# Reading a nanobody interface with a DHHA1 domain-containing protein

The target is a DHHA1 domain-containing protein from Eubacteriales, possibly a single domain of it: MALLAVKFNDKINLVFACSKNLKDINMGVLLKDAINLIDGKGGGSKVLAQGGGKNNGNLEATLDYAFMKIEKTL

The starting binder is a nanobody (VHH): QVQLVESGGGLVQAGGSLRLSCAASGFTGPIVHMYWYRQAPGKEREWVAAIYGSDGTPRYADSVKGRFTISRDNAKNTVYLQMNSLKPEDTAVYYCNVNVRLSADRYRNYWGQGTQVTVSA

Here is the predicted structure of the unmutated complex.
């Protein structure tokens, strides 16, 4: 499982990925939820999602939120 | 028009406490998440605490865990930050931020004007 964020200039890019074995986790749904914290857009499949948004200071909060949602699912 | 009004900042000695409030109004949709950030002079704005969802799941940056408590009052659309055991390194302008759902797939973050917290040694 990988929750990755990259800052570049005024943008933040997210990449969320997991094994298809994790039936209770959907990376597309998770990313669409988390990307809102950076005023962004994105999506993907159950196992791979990506998107981008504003570098508004929320990178750490966005990753924390995504991790918290996974913890609550597992 | 969305408005966020922070209050409760001030000057306090190390070891003291302050309680920040941020009252939010003027939304076109529900407030989903509420946050506190801070910015010290010459530094980037950093996340301090979040309260996720209307049922209120609190999360904290490592630097404030055990000292700060975030809470929300949905009836007043207000987020609070109880700051205990304050340290000089907590000195910053504190901003509230809210995430508002505008539609099924559209959200927006709104920022307050900030309130100064100064912690003297």
């Amino acid at each position: 499982m990988a929750l990755l964020a990259v800052k570049f200039n005024d943008k933040i890019n997210l990449v969320f990925a997991c094994s298809k074995n994790l039936k209770d986790i959907n990376m597309g749904v998770l990313l669409k939820d988390a990307i809102n914290l950076i005023d962004g857009k994105g999506g993907g499949s159950k196992v791979l999602a990506q998107g981008g948004g504003k570098n508004n200071g929320n990178l750490e909060a966005t990753l924390d939120y995504a991790f918290m949602k996974i913890e609550k699912t597992l | 028009q969305v408005q966020l009004v922070e209050s409760g900042g001030g000057l306090v000695q190390a070891g003291g406490s302050l309680r920040l409030s941020c009252a939010a109004s003027g939304f076109t949709g529900p407030i989903v998440h509420m946050y506190w950030y801070r910015q010290a002079p010459g530094k980037e704005r950093e996340w301090v605490a979040a309260i996720y969802g209307s049922d209120g799941t609190p999360r904290y940056a490592d630097s404030v865990k055990g000292r700060f408590t975030i809470s929300r009052d949905n009836a007043k659309n207000t987020v609070y930050l109880q700051m205990n055991s304050l340290k000089p390194e907590d000195t910053a302008v504190y901003y509230c931020n809210v995430n508002v759902r505008l539609s099924a797939d559209r959200y927006r973050n709104y920022w307050g004007q900030g309130t100064q917290v100064t912690v003297s040694a």

The site includes a helical face of the target, where Ala61, Tyr65 and Met68 lie among the charged Glu60, Asp64, Glu71 and Lys72, and a neighbouring patch around Asn36, Leu37 and Asp39. The nanobody meets the helical face mainly with CDR2 and the patch with CDR3, while CDR1 and framework residues also touch the target. Numbering runs sequentially along each chain, without an antibody scheme.

All structures and outcomes here are computed predictions, and real binding may differ. Each candidate makes substitutions in the template, meaning the best nanobody so far.

## CDR2 and the helical face

The first candidate combines G29Y in CDR1 with D55E and G56A in CDR2. None of the original residues has a steady contact with the target. The set is predicted to be harmless but brings no gain, so the template stays. Glu55 forms a salt bridge with the target's Lys72, which shows that a new contact need not make a better design.

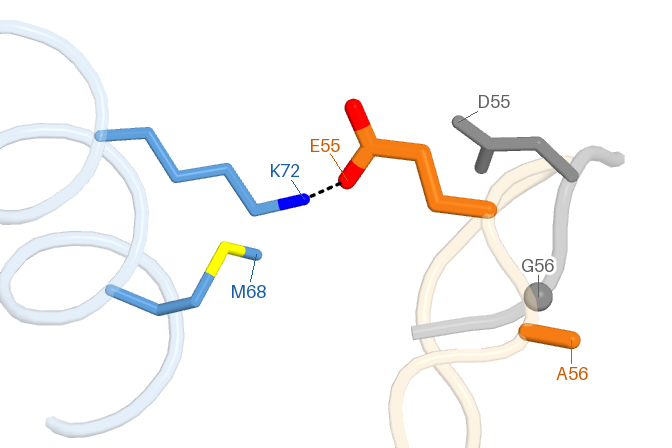
D55E and G56A near target Met68 and Lys72, with old side chains in gray, new ones in orange and target residues in blue. Dashes in these pictures mark polar contacts in a single prediction; the description keeps to bonds found in a majority of the models.

Next come Y52D, T57K and Y107T. Tyr52 hydrogen-bonds to the target's Asp64 and Ala61 backbone and lies against Tyr65 and Met68. Thr57 touches target Met68 and hydrogen-bonds to Lys72, while Tyr107 in CDR3 rests on target Asn36. This is a poorer predicted binder, with no reliable placement on the target. Repulsion may contribute, since Asp52 would sit near the target's Asp64 and Lys57 near its Lys72.

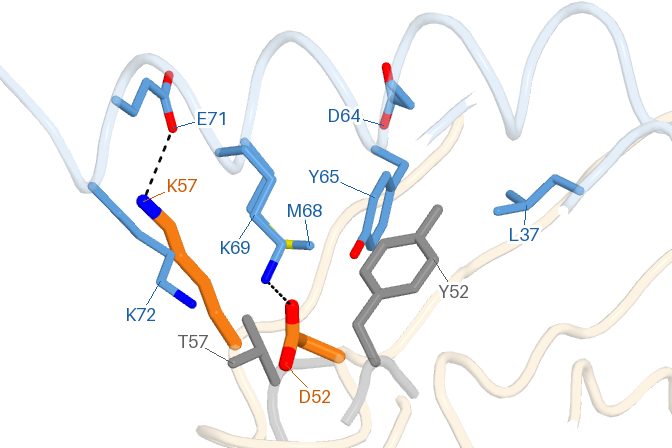
Y52D and T57K beside target Asp64, Tyr65, Met68 and Lys72.

R59F replaces a CDR2 arginine that lies along the target's Asp64 and Met68 and forms salt bridges with Asp64 and Glu71. The substitution is predicted to be harmful, and the binding geometry becomes uncertain. Phenylalanine could cover methionine but cannot pair with carboxylates, so the charge probably matters.

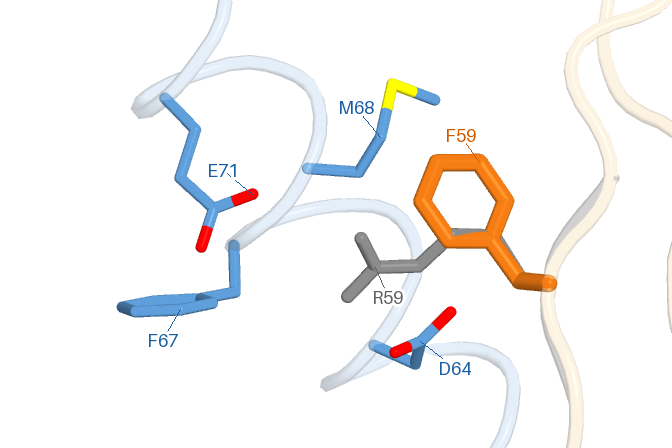
R59F overlaid on the template's pose, near target Asp64, Phe67, Met68 and Glu71.

## The base of CDR3

N97G removes a side chain that has no lasting contact with the target. The result is a better predicted binder and becomes the template. Gly97 makes no steady contact either, but the binder's His33 now touches target Leu37. Glycine may give neighbouring residues room to settle, although the contacts do not establish this.

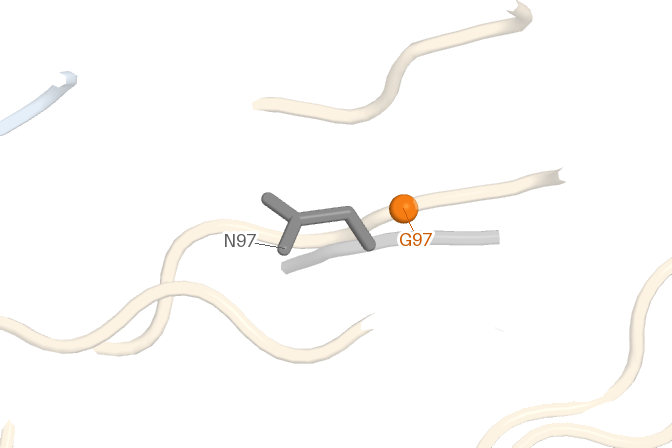
N97G, with no target residue close enough to be drawn.

## Across the three binding loops

Y52K, R59N and N99A change the CDR2 tyrosine and arginine that share the target's Asp64 and Met68, along with a CDR3 asparagine that grazes target Asn36 and Leu37. Together they are predicted to be very harmful, leaving no dependable model of the complex. Losing both the ring and the salt bridges plausibly undermines CDR2's hold on the helix.

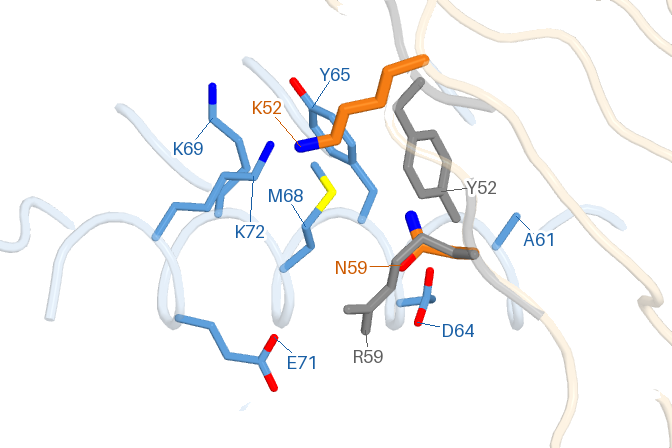
Y52K and R59N overlaid on the template's pose, near target Asp64, Tyr65, Met68 and Glu71.

Another candidate carries Y52R, N99S and Y107G. Tyr52 sits on the helical face, while Asn99 and Tyr107 both meet the target's Asn36. It is a far poorer predicted binder whose position cannot be settled. Aromatic surface disappears from two loops at once, and either loss could contribute.

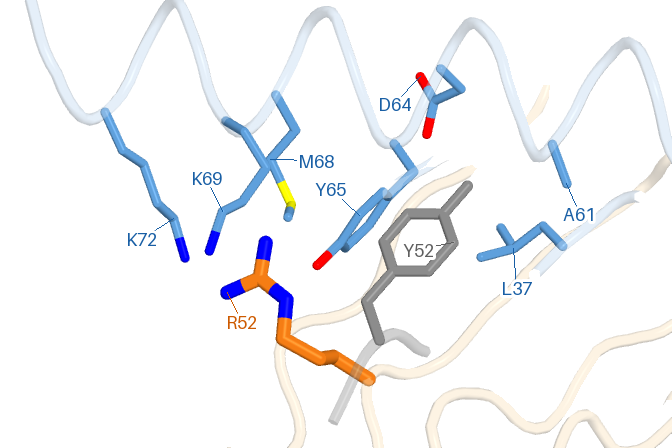
Y52R overlaid on the template's pose, near target Ala61, Asp64, Tyr65 and Met68.

Y35Q, Y52F and R108H span all three loops. In this template, Tyr35 contacts the target's Leu37, Asn58 and Ala61 and hydrogen-bonds to Asn58. Tyr52 bonds to target Ala61 and Asp64, and Arg108 only brushes target Asp39. The combination is predicted to be very harmful, and its contacts cannot be trusted. The missing ring at 35 and the missing hydroxyl at 52 are both plausible causes.

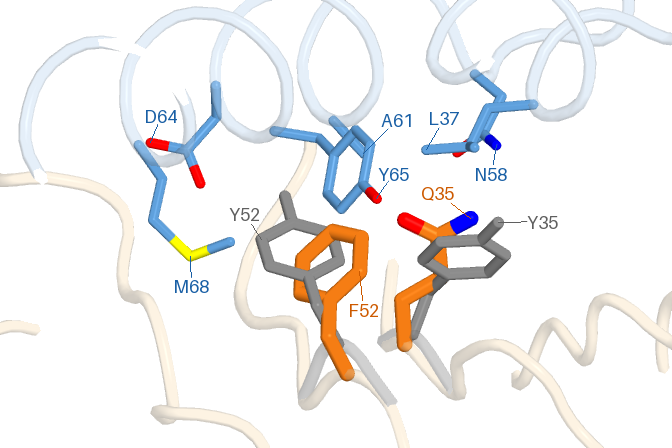
Y52F and Y35Q overlaid on the template's pose, near target Leu37, Asn58, Ala61 and Asp64.

## CDR3 and the target's Asn36 to Asp39 patch

R101Q, L102Y and N109T all fall in CDR3. Arg101 and Leu102 have no steady partner on the target, whereas Asn109 hydrogen-bonds to its Asp39 and to the backbone of its Asn36 and Leu37. This candidate is a far better predicted binder, and all three substitutions enter the template.

Thr109 bonds to the target's Leu37 backbone, Asp39 and Asn56, and also engages Asp39 through its own backbone. Elsewhere, the binder's Tyr37 reaches target Ala61 and its Asp105 backbone bonds to target Lys41, although its Arg106 also brings a like charge near that lysine. Gln101 and Tyr102 make no steady contact. Threonine's branched side chain may help position the loop, but the gain belongs to the three substitutions as a set.

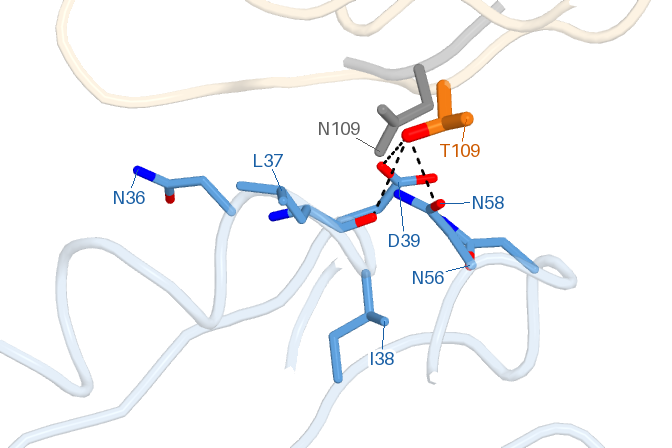
N109T among target Asn36, Leu37, Asp39 and Asn56.

Y52H, N99L and T109M alter the tyrosine on the helical face, an asparagine now bonded to the target's Asn36 backbone, and the threonine bonded to its Asp39. They are predicted to be very harmful, and no clear binding arrangement emerges. Leucine and methionine cannot reproduce the old side-chain hydrogen bonds, which may be part of the reason.

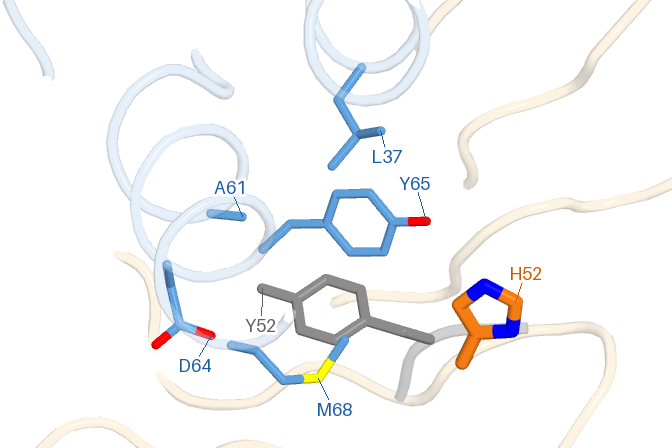
Y52H overlaid on the template's pose, near target Ala61, Asp64, Tyr65 and Met68.

N99L alone replaces the asparagine that bonds to the backbone of target Asn36. The candidate is a far poorer predicted binder and cannot be placed reliably. Leucine is similar in size but nonpolar, suggesting that this position needs a polar group or cannot accommodate leucine's shape.

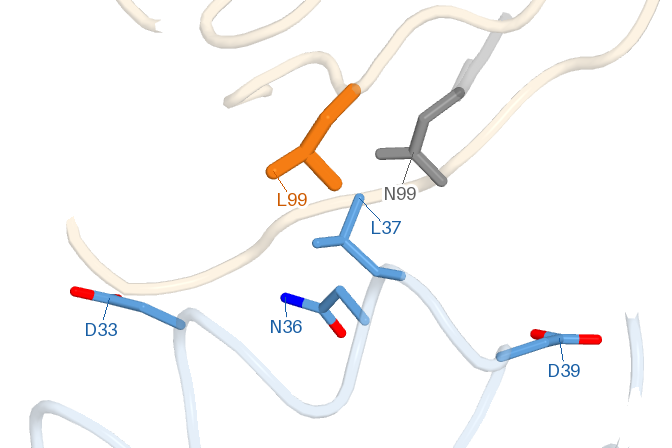
N99L near target Asp33, Asn36, Leu37 and Asp39.

## Around the target's Asp64 and Met68

Y52T puts a short, branched alcohol where tyrosine covers the target's Tyr65 and Met68 and bonds to Ala61 and Asp64. It is predicted to be very harmful, with the complex left uncertain. Threonine has a hydroxyl, but probably cannot carry it far enough or replace the ring's surface.

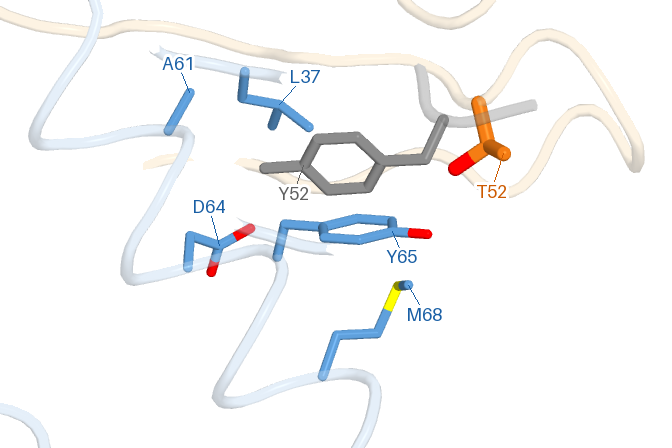
Y52T overlaid on the template's pose, near target Ala61, Asp64, Tyr65 and Met68.

With Y52W, a larger aromatic group replaces the same tyrosine. A far poorer predicted binder results, again without a trustworthy placement. Aromatic character alone seems insufficient: the indole is bulkier and holds its hydrogen-bond donor in a different place.

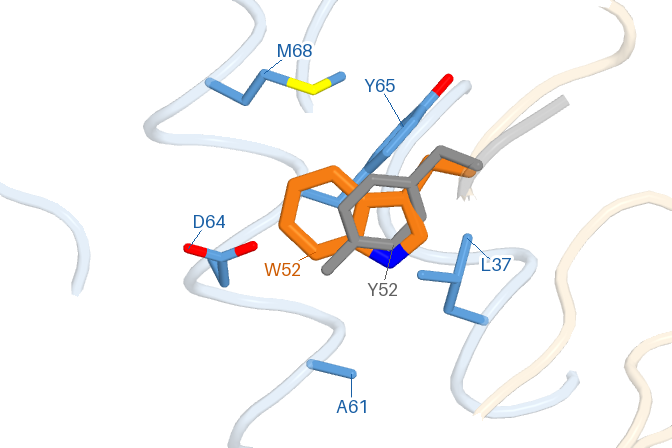
Y52W overlaid on the template's pose, near target Leu37, Asp64, Tyr65 and Met68.

R59V, R106E and Y107T replace the arginine paired with the target's Asp64 and Glu71, the arginine near its Lys41, and the tyrosine against its Asn36. The set is predicted to be very harmful, and the new contacts are unresolved. Any benefit from reversing the charge at 106 is presumably outweighed by the other losses.

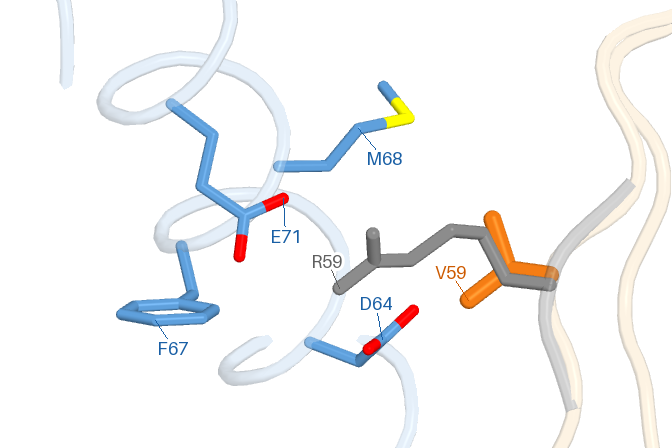
R59V overlaid on the template's pose, near target Asp64, Met68 and Glu71.

Y52S exchanges the tyrosine that spans target Ala61, Asp64, Tyr65 and Met68 for a small polar residue. This is a far poorer predicted binder with an ill-defined position. As with threonine, a hydroxyl close to the backbone appears unable to do tyrosine's job.

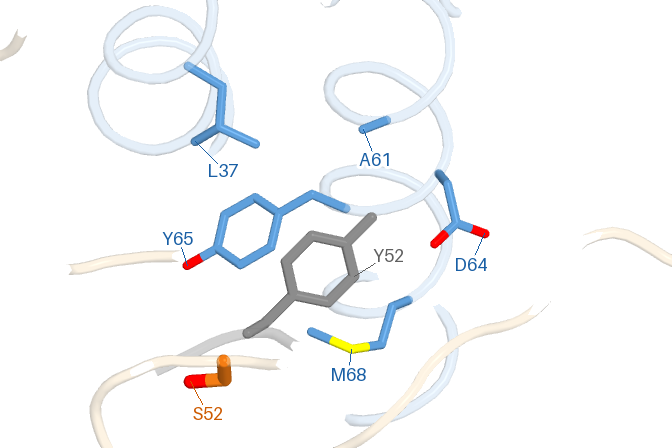
Y52S overlaid on the template's pose, near target Ala61, Asp64, Tyr65 and Met68.

## The target's Leu37 and the adjoining surfaces

H33F, T57Q and D105W come together. His33 contacts the target's Leu37 and Tyr65, Thr57 meets its Met68 and Lys72, and Asp105 holds its Lys41 through a backbone hydrogen bond and a salt bridge. The substitutions are predicted to be very harmful, and no convincing complex forms. The lost charge pair or the added bulk could be responsible.

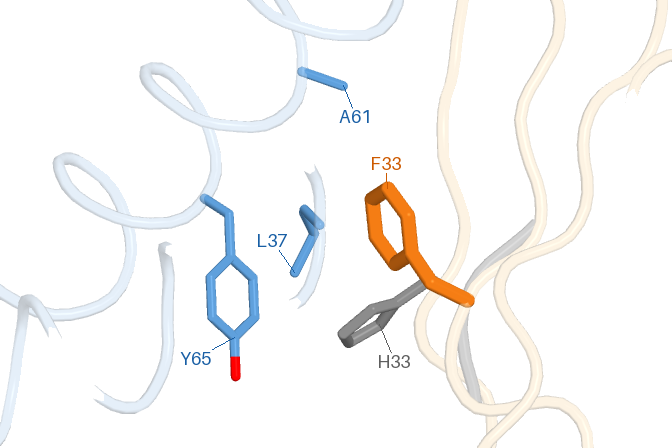
H33F overlaid on the template's pose, near target Leu37, Ala61 and Tyr65.

The next candidate has Y35F, D55E and T57I. Tyr35 lies against the target's Leu37, Asn58 and Ala61 and hydrogen-bonds to Asn58. Asp55 has no steady contact, and Thr57 touches target Met68 and bonds to Lys72. This combination is predicted to be helpful and becomes the template.

Phe35 keeps the same neighbours without the hydrogen bond, and Ile57 rests against target Met68 and Lys72. Glu55 shows no steady contact this time. Nonpolar contact may suit binder positions 35 and 57, since even lysine offers a hydrocarbon stem, but neither substitution is tested alone.

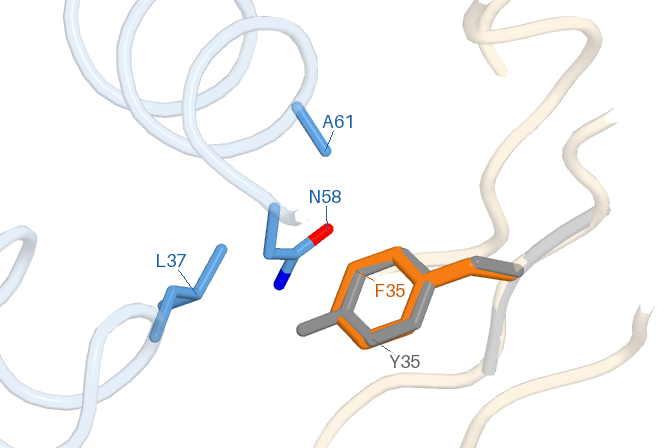
Y35F beside target Leu37, Asn58 and Ala61.

Y52F removes only the hydroxyl from the tyrosine that bonds to the target's Ala61 backbone and Asp64 and leans on Asp64, Tyr65 and Met68. It is predicted to be very harmful. Phe52 still touches target Tyr65 and Met68, but the hydrogen bonds vanish. In the binder's framework, Tyr37 loses its contacts with target Ala61, and Trp47 loses its backbone bond to target Glu60. The hydroxyl therefore seems to help seat the wider interface.

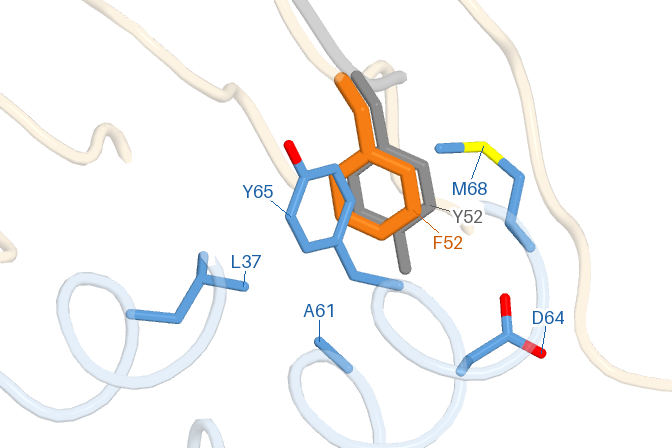
Y52F beside target Ala61, Asp64, Tyr65 and Met68.

F35R, D105S and Y107I change the ring against the target's Leu37, Asn58 and Ala61, the aspartate paired with its Lys41, and the tyrosine on its Asn36. The candidate is a far poorer predicted binder, with no reliable geometry. Burying arginine's charge beside leucine and alanine is likely costly, though the CDR3 losses may also count.

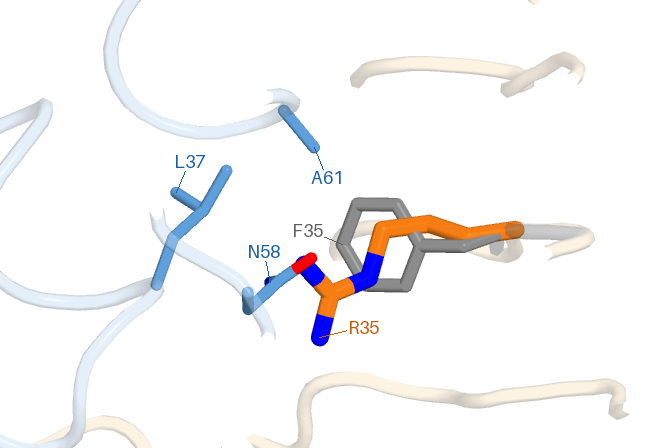
F35R overlaid on the template's pose, near target Leu37, Asn58 and Ala61.

T109H replaces the threonine that hydrogen-bonds to the target's Leu37 backbone and Asp39. The substitution is predicted to be very harmful, and the nanobody's placement becomes doubtful. Histidine can form hydrogen bonds, but its ring may be too large for a spot that accommodates asparagine and threonine.

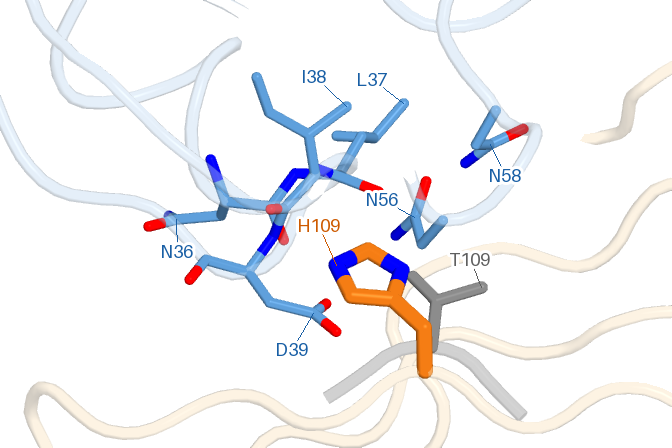
T109H overlaid on the template's pose, near target Asn36, Leu37, Asp39 and Asn56.

## The whole interface

The best design carries Y35F, D55E, T57I, N97G, R101Q, L102Y and N109T. It is a far better predicted binder than the starting nanobody, and its interface is modelled with confidence.

Its sequence is: QVQLVESGGGLVQAGGSLRLSCAASGFTGPIVHMFWYRQAPGKEREWVAAIYGSEGIPRYADSVKGRFTISRDNAKNTVYLQMNSLKPEDTAVYYCGVNVQYSADRYRTYWGQGTQVTVSA

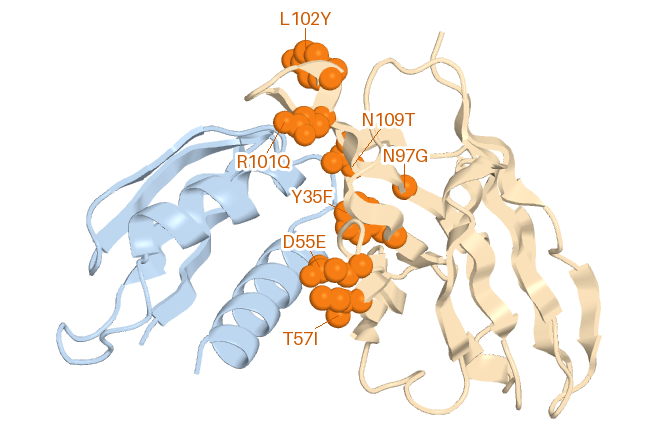
The final complex, with the target in pale blue, the binder in pale orange and side chains that differ from the start as orange spheres.

On the helical face, the predictions favor tyrosine at binder position 52, with its ring against the target's Tyr65 and Met68 and its hydroxyl reaching Ala61 and Asp64. They also favor arginine at 59, opposite target Asp64 and Glu71. Nonpolar Phe35 and Ile57 suit the binder on either side, with the caveat that they arrive together with Glu55. Its His33 and framework residues Tyr37, Trp47 and Trp111 extend the contact surface.

In CDR3, the predictions favor compact polar side chains that can bond to the target's backbone: Asn99 opposite target Asn36, and Thr109 opposite target Leu37 and Asp39. Glycine is favored at binder position 97, apparently through an indirect effect. The best design also keeps Asp105 against target Lys41 and Tyr107 against target Asn36, though neither is tested alone.

The predictions argue against shrinking or enlarging the binder's Tyr52 or removing its hydroxyl, giving up the charge at 59, and placing leucine at 99 or a bulky residue at 109. Less directly, they also disfavor trading the ring at 35 for a flexible polar or charged side chain.